# A nanobody against phosphoribosyl-ATP pyrophosphatase

The surface our nanobody covered on phosphoribosyl-ATP pyrophosphatase was mostly helical. It offered exposed tyrosines beside a short loop, a run of lysines, and a cluster of acidic side chains.

Target sequence: MLNDLYEEIKKRKEQPKEGSYTNYLFEKGLDKILKKVGEETTEVIIASKNNNQELVNEVADLTYHLLVLLAEKNVSLSSVQAELERREGKLSTTRDRKEIDEL

Starting nanobody: EVQLVESGGRLVRTGGSLRLSCAASGFTKGIVYDGWFRQAPGKEREVVAAIDDYGDSTWHADSVKGRFTISRDNAKNTVYLQMNSLKPEDTAVYYCAALVVPRSSYELTYYWGQGTQVTVSS

Structure prediction before any mutation:
């Protein structure tokens, strides 16, 4: 589902829509997006000491804004996923990666 | 959801001052902008002033610049409109509004207060 959300965020960047919060963020630019990421990170920390439903809400808010940041910087979500998979692949096996590279 | 409650509207004399308050409750962390609008009898509702969620940026209509000042107190979730040097043409119902991103969508939505009457007499 994160890939679908990221693709929707990229779509809003390429095809702006009136009343879209995503477009508001892109129009305000990198500094505003970074402020939101920082704010949501703080809210996750606070929510961790309060209750689990609040934590779910704040992690979702942070995740959304991190995806907006990636789109603003033209960094693909697949690049982040590939890095996480590379770390797992080193613990499990390198055979599958080598087959992909030989294609 | 967001609820907005205005207060402070009353009758004042020309040249007087008045401070309007707008207290927000509910999902206030989703607020992106707050604003004050006014509607005089027989006229369209017009934006008077606006302020962003952090208070870094403010905007005032030309008709009120130098006389009205929007501000916010985030600890109280309250937005203010300080109105000085009031004129009869400032007579209107003043509405507080918030532009909000609800968690149910990423679509900016306006929420409105019920309005507070300001009357400026000669």
């Amino acid at each position: 589902m994160l890939n679908d959300l990221y693709e929707e965020i990229k779509k809003r960047k390429e095809q702006p829509k009136e009343g879209s919060y995503t477009n508001y963020l892109f129009e305000k630019g990198l500094d505003k997006i970074l402020k939101k990421v920082g704010e949501e990170t703080t809210e996750v920390i606070i929510a961790s000491k309060n209750n689990n439903q609040e934590l779910v809400n704040e992690v979702a808010d942070l995740t959304y804004h991190l995806l907006v940041l990636l789109a603003e910087k033209n960094v693909s979500l697949s690049s982040v996923q590939a890095e996480l998979e590379r770390r797992e692949g080193k613990l499990s096996t390198t055979r599958d990666r080598k087959e992909i590279d030989e294609l | 959801e967001v609820q907005l409650v205005e207060s402070g509207g009353r009758l004042v004399r020309t040249g007087g001052s008045l401070r309007l308050s707008c207290a927000a409750s509910g999902f206030t962390k989703g607020i992106v902008y707050d604003g004050w609008f006014r509607q005089a009898p027989g006229k369209e509702r017009e934006v008077v002033a606006a302020i962003d969620d952090y208070g870094d940026s403010t905007w005032h209509a030309d008709s009120v610049k130098g006389r009205f000042t929007i501000s916010r107190d985030n600890a109280k979730n309250t937005v203010y409109l300080q109105m000085n040097s009031l004129k009869p043409e400032d007579t209107a119902v003043y509405y507080c509004a918030a532009l909000v991103v609800p968690r149910s969508s990423y679509e900016l939505t306006y929420y409105w207060g019920q309005g507070t009457q300001v009357t400026v007499s000669s």

Numbering ran sequentially along each chain, with no antibody scheme, and every edit was to the nanobody. All the structures and outcomes came from computation, and none from experiment.

## The tyrosine patch and the acidic cluster

Let's begin with V32A in CDR1, where the call was that predicted binding went down. Valine had rested against the target's Y21 and Y24, and the alanine mutant could not be placed reliably. A lone methyl group was probably too short to reach those rings.

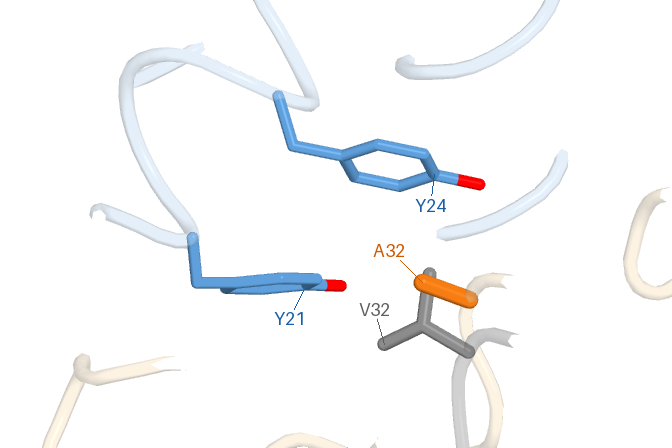
V32A beside target Y21 and Y24, with the old side chain in gray, the new one in orange and target residues in blue. Only one of the repeated predictions is pictured each time, with dashes for its possible hydrogen bonds; the description keeps to bonds found in a majority of the models.

Predicted affinity after Y106D, in CDR3, turned out about the same. Tyrosine had leaned on target Y21 and Y64. Aspartate gave that up, but kept the backbone-to-backbone hydrogen bond with Y21 and added hydrogen bonds along target S20 to T22. Polar contacts apparently made up for the ring, and the edit was not kept.

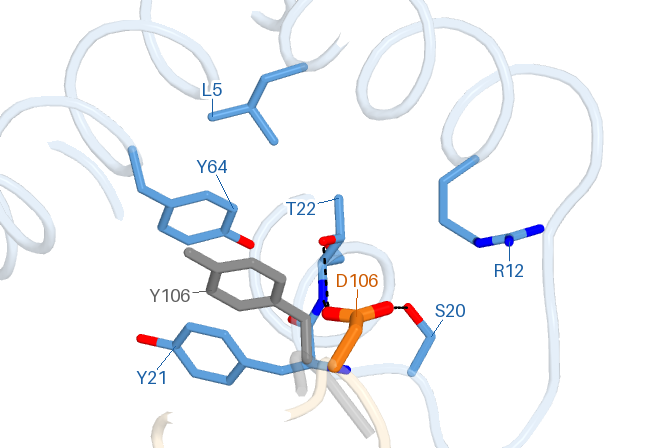
Y106D among target residues including S20, Y21, T22 and Y64.

When R103G was introduced into the starting design, modelled binding declined. This CDR3 arginine had lain against target N57 and formed salt bridges with E58 and D61. The mutant gave no trustworthy structure, but glycine had no side chain to offer those acids.

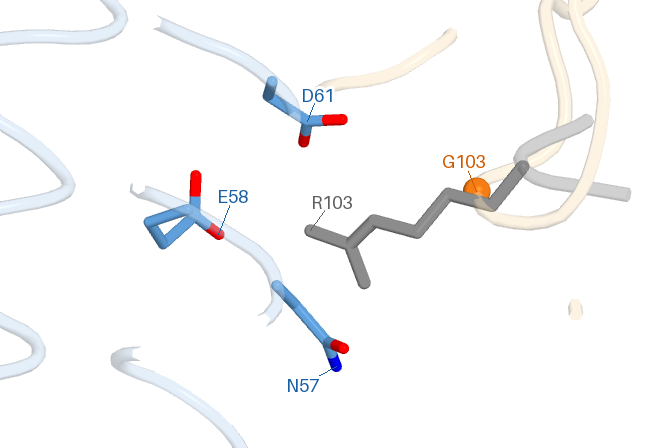
R103G with target N57, E58 and D61.

## The lysine helix and the surface under CDR3

For Y54Q/D56W in CDR2, the prediction was weaker binding. Y54 had packed against target K35 and hydrogen-bonded to E39, while D56 had paired with the charge of K35. With both changed and the resulting complex uncertain, neither edit could be blamed alone.

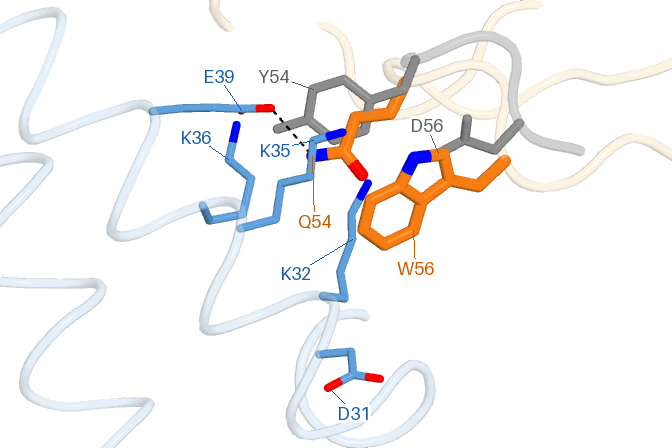
Y54Q/D56W near target K32, K35, K36 and E39.

Computed affinity following R103K turned out lower, with no dependable placement on the target. Lysine kept the positive charge, so arginine's longer reach and broad guanidinium group may have been what allowed it to bridge target E58 and D61.

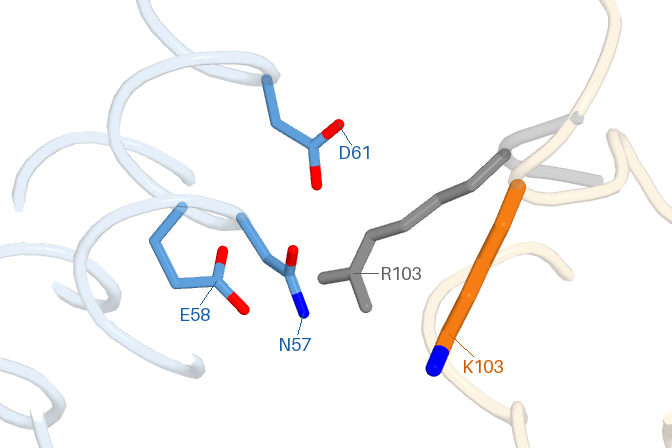
R103K with target N57, E58 and D61.

When D53W/V101W went in, predicted binding fell. D53 had formed a salt bridge with target K32, and V101 in CDR3 had sat against target Y21. The new contacts could not be read with confidence, so lost charge, added bulk or both might have been responsible.

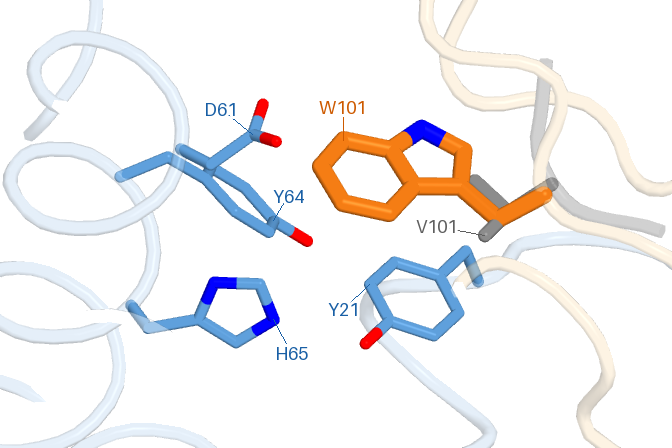
V101W near target Y21, D61, Y64 and H65.

## The side chains around target Y21

The call for V101A/R103V was that modelled binding went down. The pair shortened the side chain touching target Y21 and removed the charge facing E58 and D61, and no reliable complex emerged. Given the other mutants at 103, losing arginine could have been enough, which left the effect of V101A unknown.

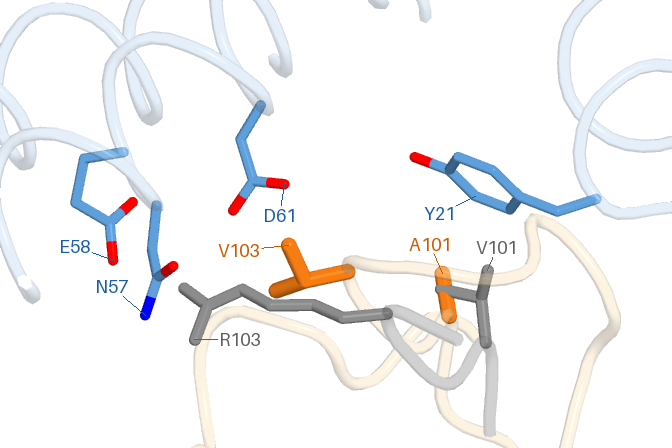
V101A/R103V with target Y21, N57, E58 and D61.

Expected affinity after V32M came out lower, and the mutant's position on the target was uncertain. Methionine was still hydrophobic, but longer and more flexible. Together with alanine, it suggested that target Y21 and Y24 suited valine's compact, branched shape.

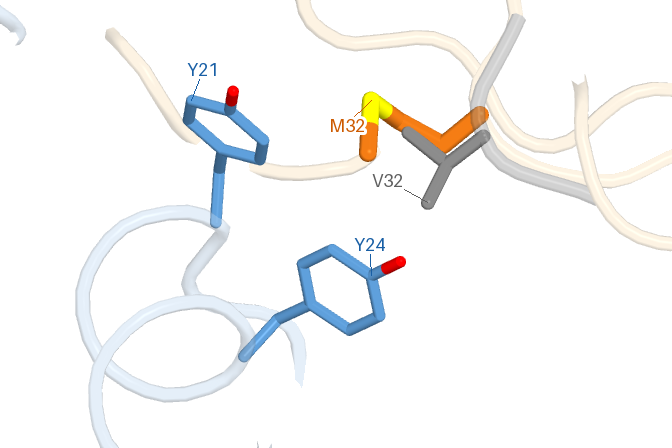
V32M beside target Y21 and Y24.

With Y106M/L108Q introduced into CDR3, predicted binding declined. Y106 had contacted target Y21 and Y64, while L108 had covered target G19, S20 and Y21 and made a backbone hydrogen bond to G19. No convincing arrangement replaced these. Since 106 had tolerated aspartate, losing the leucine was a plausible cause, though the pair could not prove it.

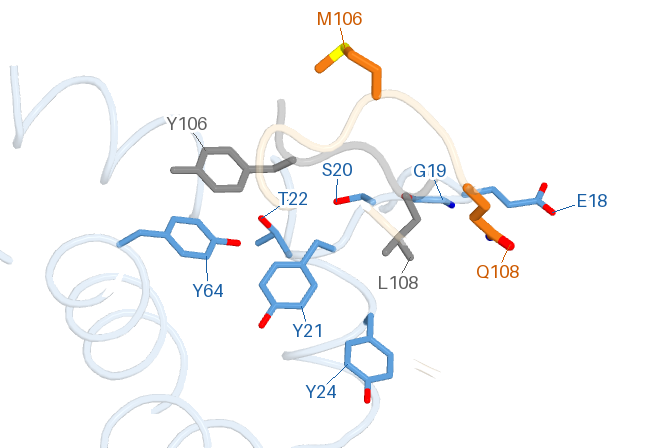
Y106M/L108Q near target G19, S20, Y21, Y24 and Y64.

For D56Q/V101F, computed binding was down. Glutamine removed the charge that had paired with target K35, and phenylalanine put a large ring where valine had met target Y21. Either could have hurt, and the model was too uncertain to separate them.

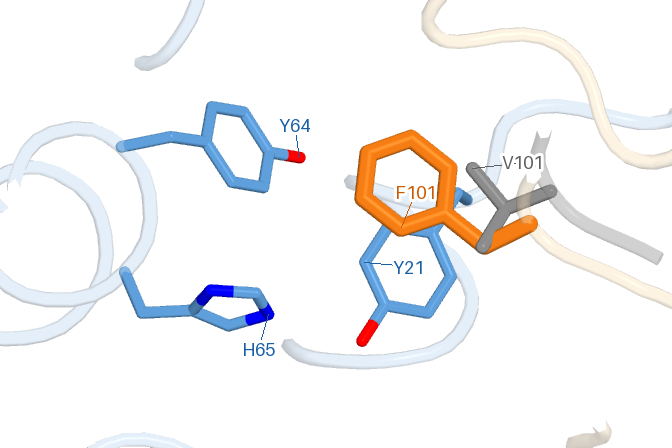
V101F near target Y21, Y64 and H65.

## Around target Y24 and K28

Predicted affinity following Y33E, in CDR1, turned out higher. Tyrosine had simply rested on target Y24. Glutamate kept that contact, hydrogen-bonded to Y24 and formed a salt bridge with target K28, while the nanobody's L108 also settled against Y24. An acid seemed well suited to a spot offering both a hydroxyl and a positive charge. This mutant replaced the start as the best design so far.

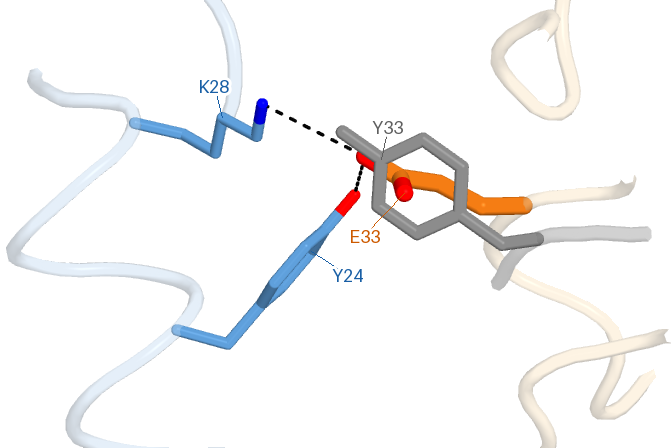
Y33E with target Y24 and K28.

When L108T was introduced into that design, modelled binding declined. Threonine kept the backbone hydrogen bond to target G19, added another there and still touched Y21. But packing against G19, S20 and Y24 disappeared, as did the hydrogen bond from the nanobody's E33 to Y24. Leucine's larger nonpolar surface was apparently worth more, and it stayed.

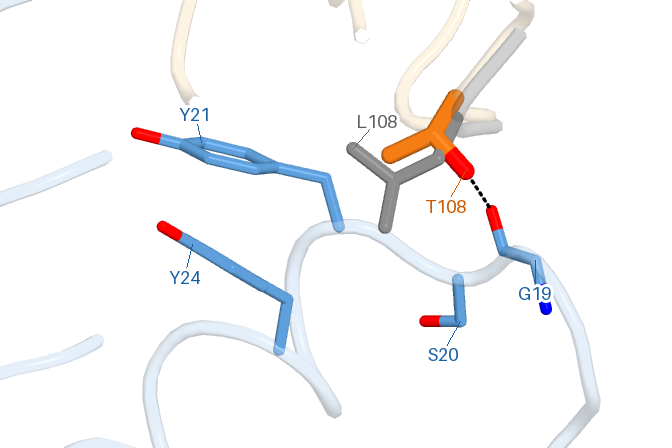
L108T with target G19, S20, Y21 and Y24.

The call for Y54F/S57D, in CDR2, was that predicted binding went up. In the best design so far, Y54 had lain across target K32, K35, K36 and E39. Phenylalanine preserved that packing but lost the hydrogen bonds to E39 and the K35 backbone. Meanwhile, aspartate at 57 formed a salt bridge with target K28, where serine had lacked a steady partner. That bridge was a plausible contributor, but neither edit was tested alone, and both were carried forward.

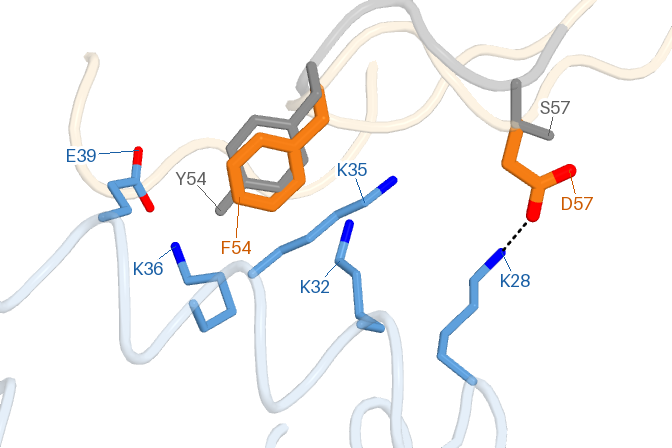
Y54F/S57D with target K28, K32, K35, K36 and E39.

## The CDR3 backbone and the CDR2 acids

Computed affinity after P102N turned out higher. Neither proline nor asparagine made lasting contact with the target, and the nanobody's K29 and R103 lost their packing against target E58 and N57, respectively. The contacts therefore did not explain the gain. Removing proline may have relaxed CDR3, and the edit joined the best design so far.

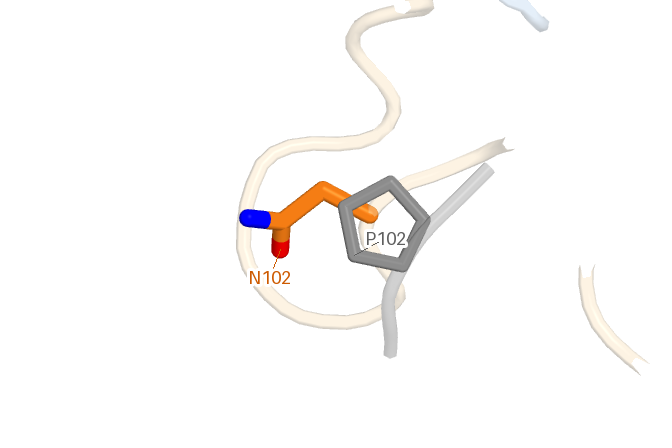
P102N, with no target residue near enough to be drawn.

When D53L was introduced, predicted binding declined. By this point D53 formed salt bridges with target K32 and K36, although it also sat near the like charge of E39. Leucine only grazed K36, so the lost attraction seemed to outweigh any relief from repulsion.

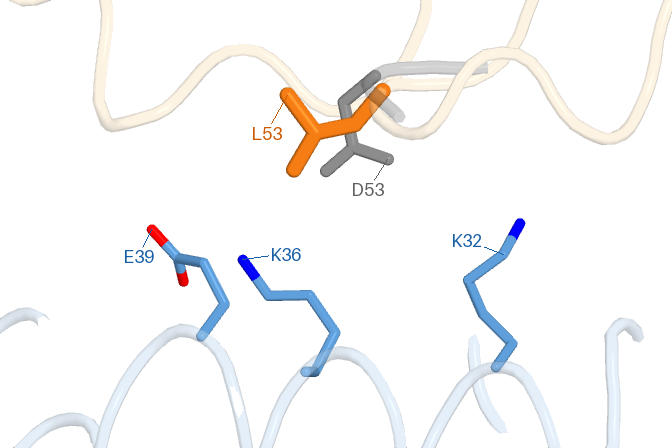
D53L with target K32, K36 and E39.

Next door, the prediction for D52N was weaker binding. Aspartate had formed a salt bridge with target K32, whereas asparagine hardly reached it. Because the two side chains were so close in size, the missing charge was the likely reason.

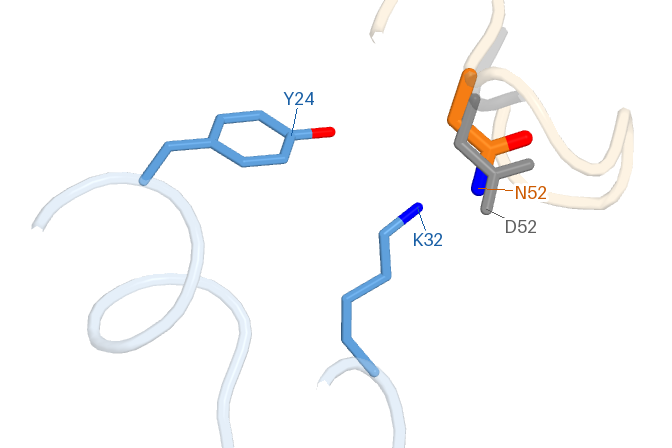
D52N with target Y24 and K32.

Modelled affinity following D56E turned out essentially unchanged. Glutamate maintained the salt bridge to target K35, and the nanobody's K29 picked up a contact with target E43. The flexible K35 presumably accommodated either length of acid, and aspartate was retained.

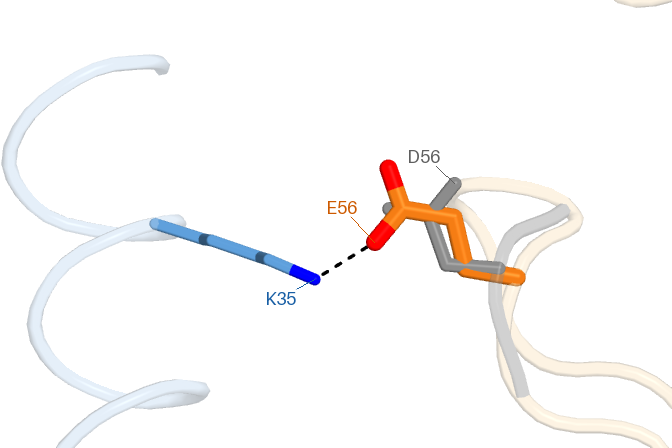
D56E with target K35.

## The interface as a whole

The best design overall carried Y33E/Y54F/S57D/P102N. It ranked far above the start in predicted binding, with moderate confidence in its modelled interface.

Its sequence: EVQLVESGGRLVRTGGSLRLSCAASGFTKGIVEDGWFRQAPGKEREVVAAIDDFGDDTWHADSVKGRFTISRDNAKNTVYLQMNSLKPEDTAVYYCAALVVNRSSYELTYYWGQGTQVTVSS

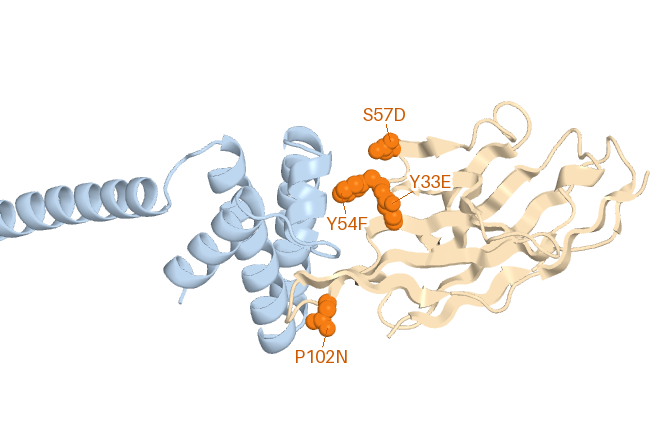
The whole complex, with the target in pale blue, the nanobody in pale orange and the Y33E/Y54F/S57D/P102N side chains as orange spheres.

So what did this target want from a binder? Along its lysines, the predictions favored acids: nanobody positions 33 and 57 facing K28, 52 and 53 facing K32, and either aspartate or glutamate at 56 facing K35. An aromatic ring at 54 lay across the same stretch. At the target's acidic cluster, they favored arginine at 103, accompanied by the nanobody's K29, which was never varied.

Around target Y21 and Y24, they favored valine at 32 and leucine at 108. Valine also remained at 101, though it was only changed in pairs. Position 106 accepted tyrosine or aspartate with its backbone hydrogen bond intact, and asparagine was preferred to proline at 102. The changes to avoid, by these predictions, were neutralizing the CDR2 acids, resizing the aliphatic side chains against the tyrosines, and replacing R103, even with lysine.